# Reading side-chain swaps in an antibody Fv against ACP phosphodiesterase

The starting design is an antibody Fv modelled across several helices and loops of ACP phosphodiesterase from Pseudomonadota.

Target sequence: MNYLAHIYLARHSDDAMVGALLGDFVKVNAQAIYPPEVVQEIQLHRYIDSYTDSHPIVRSAVQLFGEGRRRYAGIVLDVFYDHLLSRRWAQYSSGPKAELIQRFYQAVAQYEPLLPERLRAMLPHMVAQDWLGSYEELASVELAVQRISQRLSRNGHLMREGLLDVRAHYDTLAAGFDQFFPQLIRFAEQKRSSMRLLPLIAEASE

Starting design: VH: QVQLVQSGAEVKKPGSSVKVSCKASGGSFSRYDIHWVRQAPGQGLEWIGRILALLGKTNYNQKFKGRATITADKSTSTAYMELSSLRSEDTAVYYCARGGANPTYLLLYWGQGTLVTVSS VL: QIQLTQSPSSLSASVGDRVTITCSASSSVSFIYWYQQKPGKAPKAWIYYTDNLESGVPSRFSGSGSGTDYTLTISSLQPEDFATYYCQQHYGLQFTFGGGTKVEIK

This is the structural model for those sequences.
């Protein structure tokens, strides 16, 4: 899943939303740095991505991409699913999307001293350009895929060409999302309630 | 074993301020939220706000905006709640509470409470 | 901010009775917590994530619900269950409690 979907699944807490973002940036020793709520959501982020990547609906969606483009389909779909979530926001939340996004931007800013350097460098662009608020338009999905594809050493054009597959199969992919996303919500809720938090290292303020 | 020990009861006049302390022991202080919850006589629980001392991050109940100030001193593992412009309806027992590791916002550990009486 | 309305505000029941307490949210929440409070004491954590019993809570207690409507049920009321029960939510780090339900043994 991409940024908006991860943040949505963690919407119950501003600190949880920070953890949901950090899941792409923090690899080891989160429990030594972050509060328990953040550590839990960093771990859950990995389970959400694993569940998504292995889900039959998502695997079927990958098969709708041209054969030479399927290895990039997961990345394109993650961005595309943020678009679908944005257009269906009222089905999944009673509050405005802009309000959630503002809460998230404020929460991440308060965590600035603890953020990994790569996230700290990226964040001003994400906020200034309002990446999370822009996904209602398919053109914004195209811009996001273009940014990600420029980071590839090879075959960036194959990732961008995946947008042709998205346009060709838009309604099929959208119907799949409508079946998949409620299942993901239930999985995330169940996993969070049952998940064991790694022991915190005692940090004496001395 | 986590313990929260609060300062003693106070009697205050309307318009004054009160500052209640909460000293934590038996665990990490700065990485856990300290919450403040009050209970007027015969009434329910009311959340005032919280602090995450690691970052000095606070969140307040909108009802107390501008009147409540929550701070923490990491060196003494002590949180403080100050309530200004006191009124008679602020008469309550004031609790500090700390969450657990999972779920974080389940208030597992409670101080003994501090009675604040506001009377003319 | 999200208001929690508990019903009833008080009840009297006999030992062995099934007791149900409701908690209604003014807008949808993902889950709620429950606390038990006895006179003169701080609240105790009781149920978390809607339906998970805290350590030491008897199995006669259960929680359920989703969206705006949640319940706490005691399948067979015991004398030690005399207390006030509060629901709580924390969506957006704006904590609210229900008004409480006082359970009395009759």
């Amino acid at each position: 899943m991409n940024y908006l979907a991860h943040i949505y699944l963690a919407r119950h807490s501003d600190d949880a939303m920070v953890g949901a973002l950090l899941g792409d940036f923090v690899k080891v020793n989160a429990q030594a740095i972050y509060p328990p709520e953040v550590v839990q959501e960093i771990q859950l982020h990995r389970y959400i991505d694993s569940y998504t990547d292995s889900h039959p609906i998502v695997r079927s969606a990958v098969q709708l991409f041209g054969e030479g483009r399927r290895r990039y389909a997961g990345i394109v779909l993650d961005v595309f699913y943020d678009h679908l979530l944005s257009r269906r926001w009222a089905q999944y939340s009673s509050g405005p999307k802009a309000e959630l996004i503002q809460r998230f931007y404020q929460a991440v800013a308060q965590y600035e001293p603890l953020l990994p350097e790569r996230l700290r460098a990226m964040l001003p662009h994400m906020v200034a350009q309002d990446w999370l608020g822009s996904y209602e338009e398919l053109a914004s999905v195209e811009l996001a895929v273009q940014r990600i594809s420029q980071r590839l050493s090879r075959n960036g054009h194959l990732m961008r060409e995946g947008l042709l597959d998205v346009r060709a199969h838009y309604d099929t992919l959208a119907a799949g999302f409508d079946q998949f996303f409620p299942q993901l919500i239930r999985f995330a809720e169940q996993k969070r309630s049952s998940m064991r938090l790694l022991p915190l290292i005692a940090e004496a303020s001395e | 074993q986590v313990q929260l020990v609060q300062s003693g009861a106070e009697v205050k006049k309307p318009g004054s301020s009160v500052k209640v302390s909460c000293k934590a022991s038996g665990g990490s202080f700065s990485r856990y939220d300290i919450h403040w919850v009050r209970q007027a006589p015969g009434q329910g629980l009311e959340w005032i706000g919280r602090i995450l001392a690691l970052l000095g991050k606070t969140n307040y109940n909108q009802k107390f905006k501008g009147r409540a100030t929550i701070t923490a001193d990491k060196s003494t593992s002590t949180a403080y709640m100050e309530l200004s412009s006191l009124r008679s309806e602020d008469t309550a027992v004031y609790y500090c509470a700390r969450g657990g590791a999972n779920p974080t916002y389940l208030l597992l550990y409670w101080g003994q409470g501090t009675l604040v009486t506001v009377s003319s | 901010q999200i208001q929690l309305t508990q019903s009833p505000s008080s009840l009297s029941a006999s030992v062995g009775d099934r007791v149900t307490i409701t908690c209604s949210a003014s807008s949808s929440v993902s889950f709620i917590y429950w606390y038990q409070q006895k006179p003169g004491k701080a609240p105790k954590a009781w149920i978390y994530y809607t339906d998970n019993l805290e350590s030491g809570v008897p199995s006669r207690f259960s929680g359920s619900g989703s969206g705006t409507d949640y319940t706490l049920t005691i399948s067979s009321l015991q004398p030690e269950d005399f207390a006030t029960y509060y629901c709580q939510q924390h969506y957006g780090l704006q904590f609210t409690f229900g008004g409480g339900t006082k359970v009395e043994i009759k």

All structures and binding effects here come from computation, and none has been measured. Antibody residues carry H: or L: for the heavy or light chain, target residues have no prefix, and numbering is sequential along each chain.

CDR-H1 lies against Ala32, Ile33, Pro36 and Leu200. CDR-H2 covers Pro35, Tyr111 and Leu114 with leucines and offers positive charges to Asp15, while CDR-H3 hydrogen-bonds to Glu37 and Gln40. The light chain meets the region around His12, along with Arg192 and Ser193. Each round is compared with the working design, meaning the best variant so far.

## Round 1: H:R31T, H:N102G and L:G92L

All three original residues make hydrogen bonds: H:Arg31 to the Ala32 backbone, H:Asn102 to Gln40 and the Met195 backbone, and L:Gly92 to the His12 backbone.

The variant scores far below the start and cannot be placed reliably on the target. Lost hydrogen bonds or crowding at the former glycine could be responsible, but the swaps cannot be judged separately.

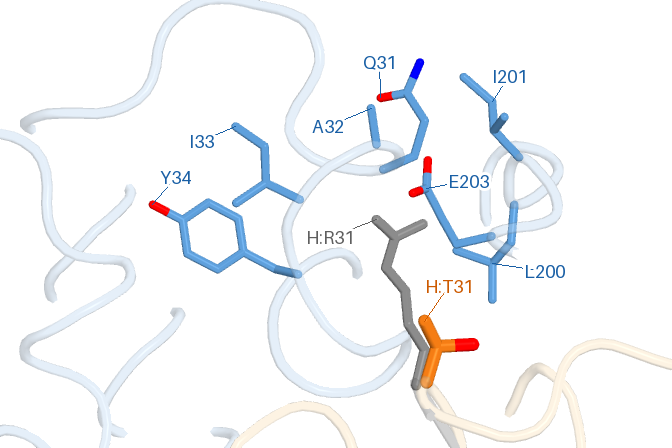
H:R31T overlaid on the earlier pose near Ala32 and Ile33, with the old side chain gray, the new one orange and target residues blue. Throughout, dashed lines are the polar contacts of just the one model drawn; the text follows the consensus of the predictions, so the two can differ.

## Round 2: L:L93K

In CDR-L3, L:Leu93 rests against Asp14, and this swap makes it a lysine.

Predicted binding is sharply reduced, and no trustworthy pose emerges. Lysine beside aspartate looks attractive on paper, and the contacts do not explain the loss.

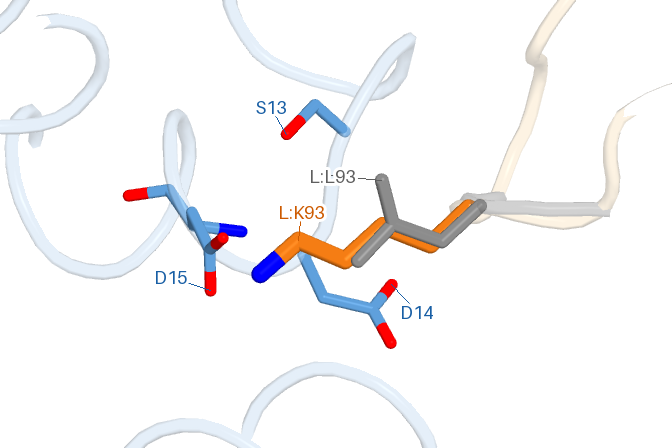
L:L93K overlaid on the earlier pose beside Ser13, Asp14 and Asp15.

## Round 3: H:L55V, L:F31Y and L:L93N

Before these swaps, H:Leu55 touches Tyr111 and Leu114, L:Phe31 touches His12, and L:Leu93 sits against Asp14.

The modelled interaction gets stronger, and all three enter the working design. H:Val55 keeps only Tyr111. L:Tyr31 hydrogen-bonds to Arg192 and the Glu189 backbone, and L:Asn93 to the Asp14 backbone. Elsewhere, H:Lys57 gains a salt bridge to Asp14. Neutral polar groups plausibly suit this polar surface, though no single swap can take the credit.

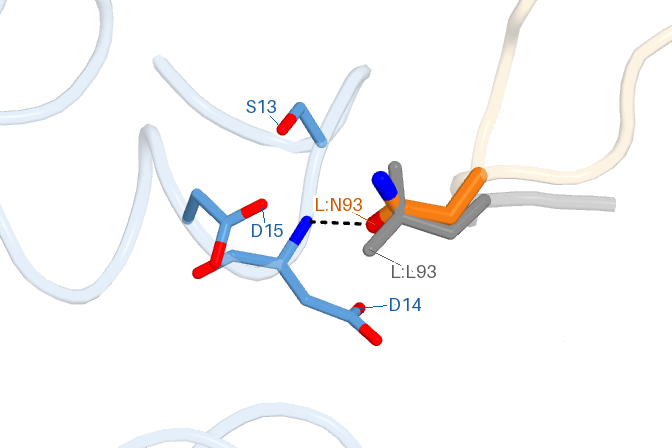
L:L93N with Ser13, Asp14 and Asp15.

## Round 4: H:K57R

H:Lys57 in CDR-H2 now pairs with Asp14 and hydrogen-bonds to Gln110. Arginine keeps the charge but changes its shape.

This swap is expected to help and is carried forward. H:Arg57 forms a salt bridge with Asp15 and leans on Gln110. L:Asn93 adds a hydrogen bond to Asp14, while those from H:Asn102 to Gln40 and H:Tyr105 to Asp15 disappear. The longer side chain and broad guanidinium group may fit better between Asp15 and Gln110.

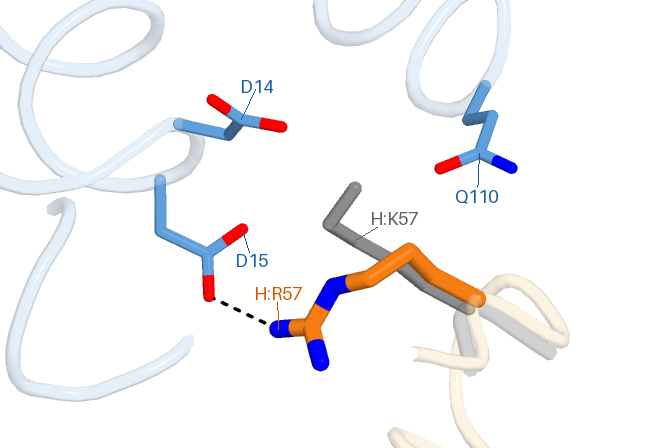
H:K57R with Asp14, Asp15 and Gln110.

## Round 5: H:R31F and L:Y31P

In the working design, H:Arg31 hydrogen-bonds to the backbone of the target's Gln31. L:Tyr31 bonds to Arg192 and the Glu189 backbone and also touches Ser193.

The pair is expected to hurt badly, and the binding geometry becomes uncertain. Neither replacement side chain can donate a hydrogen bond, and proline may also distort CDR-L1.

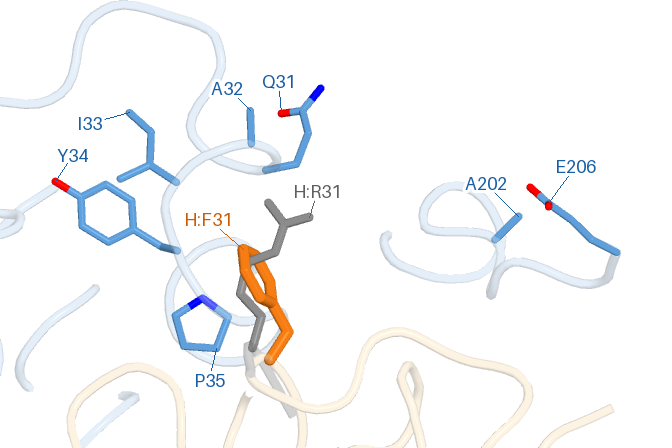
H:R31F beside the target stretch from Gln31 to Pro35.

## Round 6: H:L52R, H:V55H and L:Y48R

H:Leu52 contacts Pro35, H:Val55 contacts Tyr111, and the framework residue L:Tyr48 hydrogen-bonds to Arg196.

The modelled interaction gets much weaker, with no dependable placement of the Fv. Polar side chains may suit the hydrophobic patch poorly, and L:Arg48 could repel Arg196.

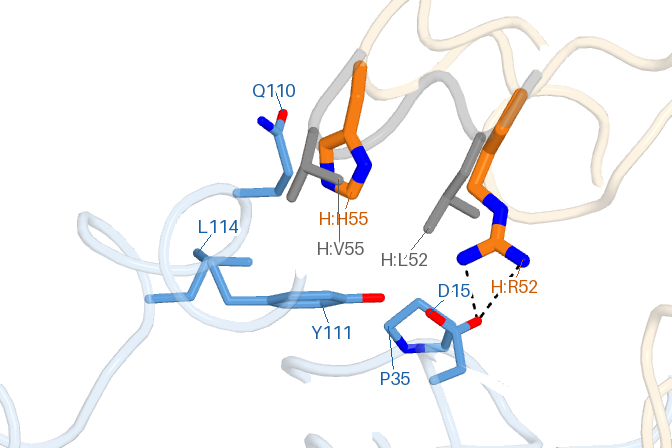
H:L52R and H:V55H with Pro35, Tyr111 and Leu114.

## Round 7: H:R57L

Leucine replaces H:Arg57, which pairs with Asp15 and lies along Gln110.

This scores far below the working design, and the model cannot settle on a complex. Since the swap stands alone, the position clearly matters to the prediction, probably because leucine cannot form the salt bridge.

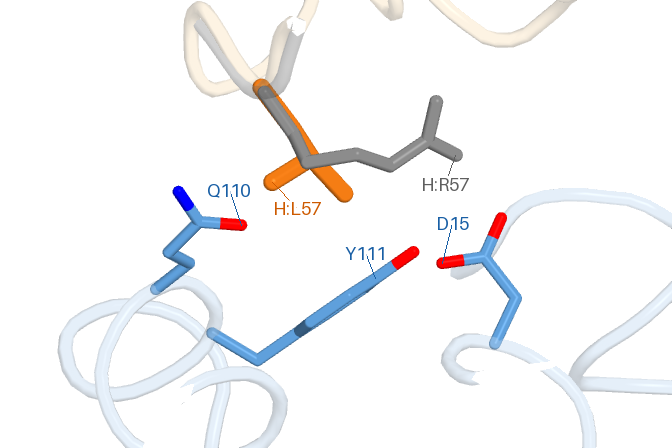
H:R57L overlaid on the earlier pose near Asp15, Gln110 and Tyr111.

## Round 8: H:R57Y and L:Y49Q

Here tyrosine replaces the arginine facing Asp15. Glutamine replaces L:Tyr49 in CDR-L2, which hydrogen-bonds to Gln40 and touches Ser193.

Predicted binding is greatly reduced, and the pose is too uncertain to read. Loss of charge at H:57 would agree with round 7, although the light-chain swap may contribute.

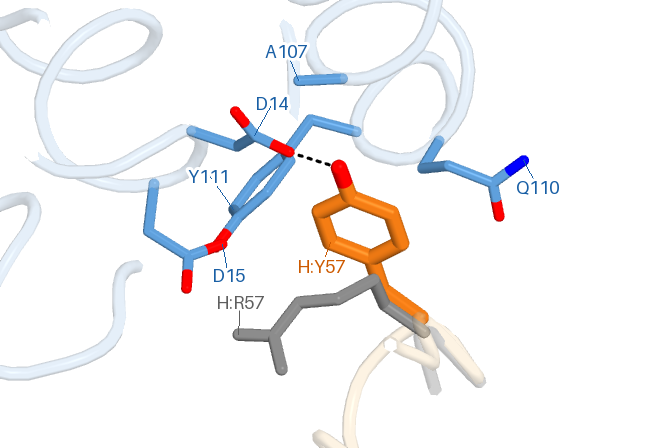
H:R57Y with Asp14, Asp15, Gln110 and Tyr111.

## Round 9: H:R31K and H:R57N

Two arginines change together: H:Arg31, bonded to the Gln31 backbone, and H:Arg57, paired with Asp15.

Together the swaps are expected to hurt a great deal, and no reliable arrangement is found. Asparagine again removes the charge at H:57, so this says little about whether lysine alone would serve at H:31.

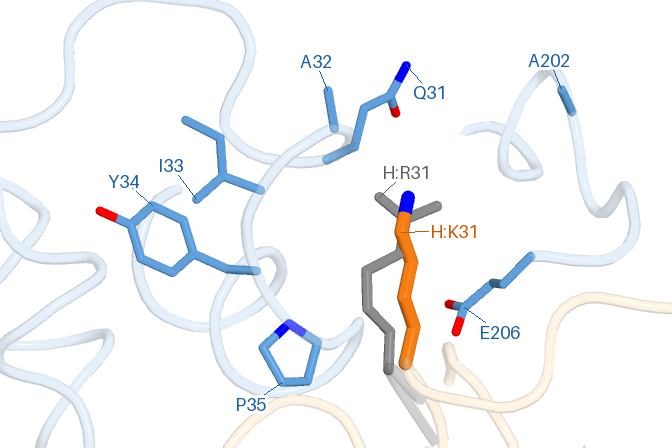
H:R31K overlaid on the earlier pose near Gln31, Ala32 and Ile33.

## Round 10: H:S30I and L:S30D

H:Ser30 has no consistent partner on the target, whereas L:Ser30 hydrogen-bonds to Glu189.

The variant scores far below the working design. H:Ile30 only grazes Glu206. L:Asp30 contacts His12 and forms a salt bridge with Arg11, but L:Tyr31 loses Arg192 and L:Tyr49 loses Ser193. Repulsion from Glu189 may push the light chain off that helix. A new salt bridge has to be weighed against the contacts lost around it.

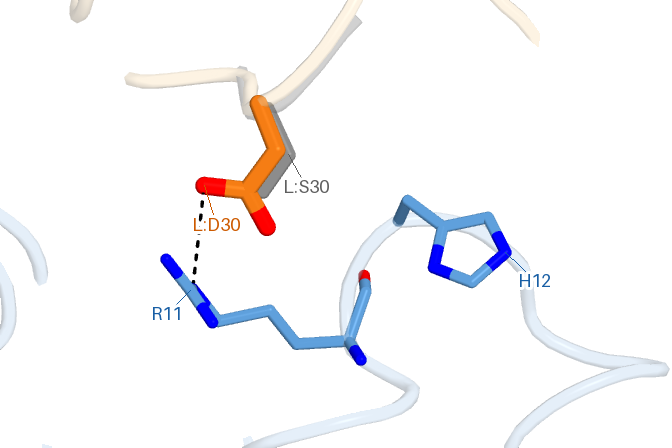
L:S30D near Arg11 and His12, with the old binder overlaid on the new pose.

## Round 11: H:R31Y

This time H:Arg31, with its hydrogen bond to the Gln31 backbone, is the only residue changed.

With tyrosine, the modelled interaction gets far weaker and yields no convincing pose. A rigid ring may be unable to reach the backbone as the flexible arginine does.

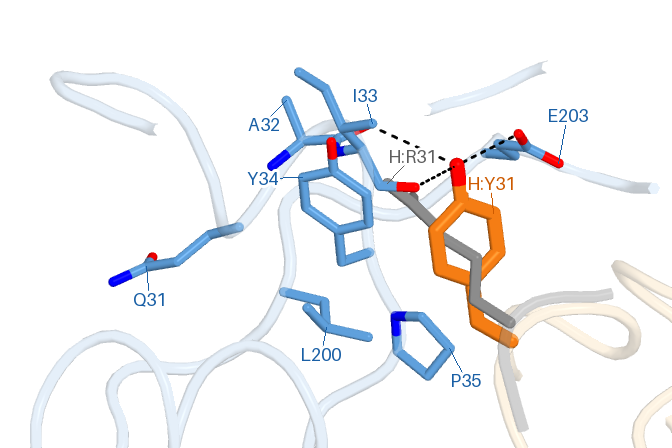
H:R31Y with Gln31 through Pro35 and Leu200.

## Round 12: H:R31L

The same arginine, partner to the Gln31 backbone, becomes leucine.

Predicted binding is reduced, though less severely than with tyrosine. H:Leu31 merely brushes Ile33 through Pro36. It may be easier to accommodate than a ring, but it cannot replace the hydrogen bond, and arginine stays.

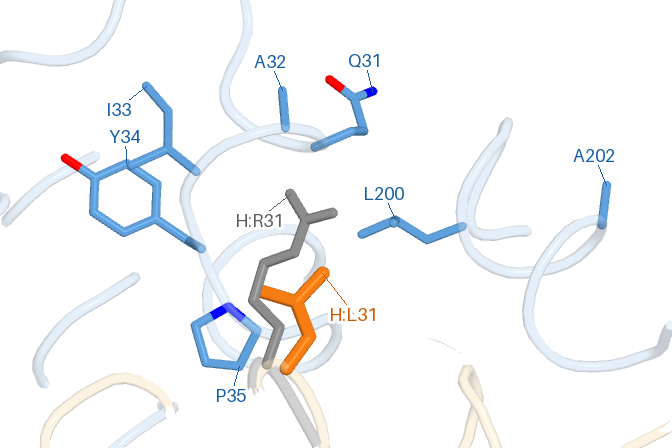
H:R31L with Gln31 through Pro35 and Leu200.

## Round 13: H:A101H and H:T104I

In CDR-H3, H:Ala101 makes glancing contact with Pro36, and H:Thr104 rests on Glu37.

Predicted binding is greatly improved, and both swaps join the working design. H:His101 fits against Pro36 and the loop from Leu197 to Leu200, hydrogen-bonding to the Leu197 and Leu198 backbones. H:Ile104 covers Pro36, Glu37 and Gln40. H:Arg31 also gains Pro35, Leu200 and a bond to the Ile201 backbone, and H:Asp33 no longer sits near the like-charged Asp15, although L:Tyr31 loses Arg192.

The larger side chains probably fill space between the Pro36 helix and the C-terminal loop. How the gain divides between them is unknown.

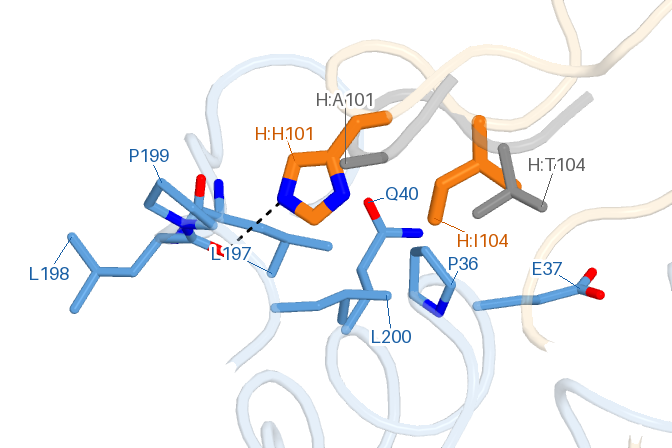
H:A101H and H:T104I with Pro36, Glu37, Gln40 and Leu197 through Leu200.

## Round 14: H:I104L

H:Ile104, lying against Pro36, Glu37 and Gln40, is exchanged for its isomer.

The modelled interaction gets much weaker, so isoleucine is kept. Leucine touches the same residues, but H:His101 loses Pro199 and its bond to Leu197, L:Ser30 loses its bond to Glu189, and H:Asp33 is again close to Asp15. Moving the branch point seems to shift how the Fv sits.

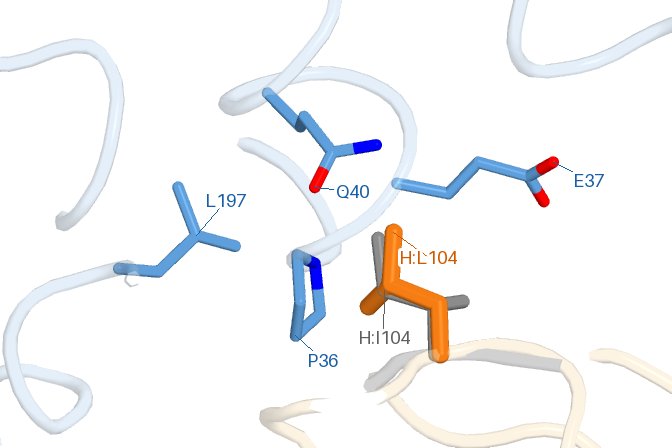
H:I104L with Pro36, Glu37, Gln40 and Leu197.

## What this target wants from a binder

The best of the series is the round 13 design, which scores far above the start and has a confidently predicted interface. It carries H:L55V, H:K57R, H:A101H, H:T104I, L:F31Y and L:L93N.

Final design: VH: QVQLVQSGAEVKKPGSSVKVSCKASGGSFSRYDIHWVRQAPGQGLEWIGRILALVGRTNYNQKFKGRATITADKSTSTAYMELSSLRSEDTAVYYCARGGHNPIYLLLYWGQGTLVTVSS VL: QIQLTQSPSSLSASVGDRVTITCSASSSVSYIYWYQQKPGKAPKAWIYYTDNLESGVPSRFSGSGSGTDYTLTISSLQPEDFATYYCQQHYGNQFTFGGGTKVEIK

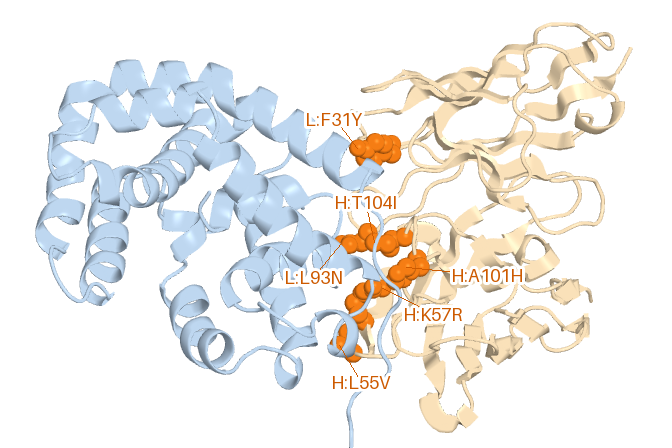
The whole final complex, with the target pale blue, the binder pale orange and side chains that differ from the start as orange spheres.

The predictions favor a CDR-H3 that spans Pro36 and the C-terminal loop, with histidine at H:101 for backbone hydrogen bonds and beta-branched isoleucine at H:104. Single swaps support that isoleucine and two arginines, H:Arg31 reaching the target backbone and H:Arg57 pairing with Asp15.

With less certainty, since they change mostly in groups, the predictions favor aliphatic residues at H:52 and H:55 over Pro35 and Tyr111. They likewise favor neutral hydrogen-bonding side chains at L:30 and L:31 facing Glu189, and at L:93 facing Asp14.

The models argue against removing the charge at H:57, putting hydrophobic or aromatic residues at H:31, using lysine at L:93 and, more tentatively, placing an acid near Glu189. At H:104, even leucine is predicted to be a costly substitute for isoleucine.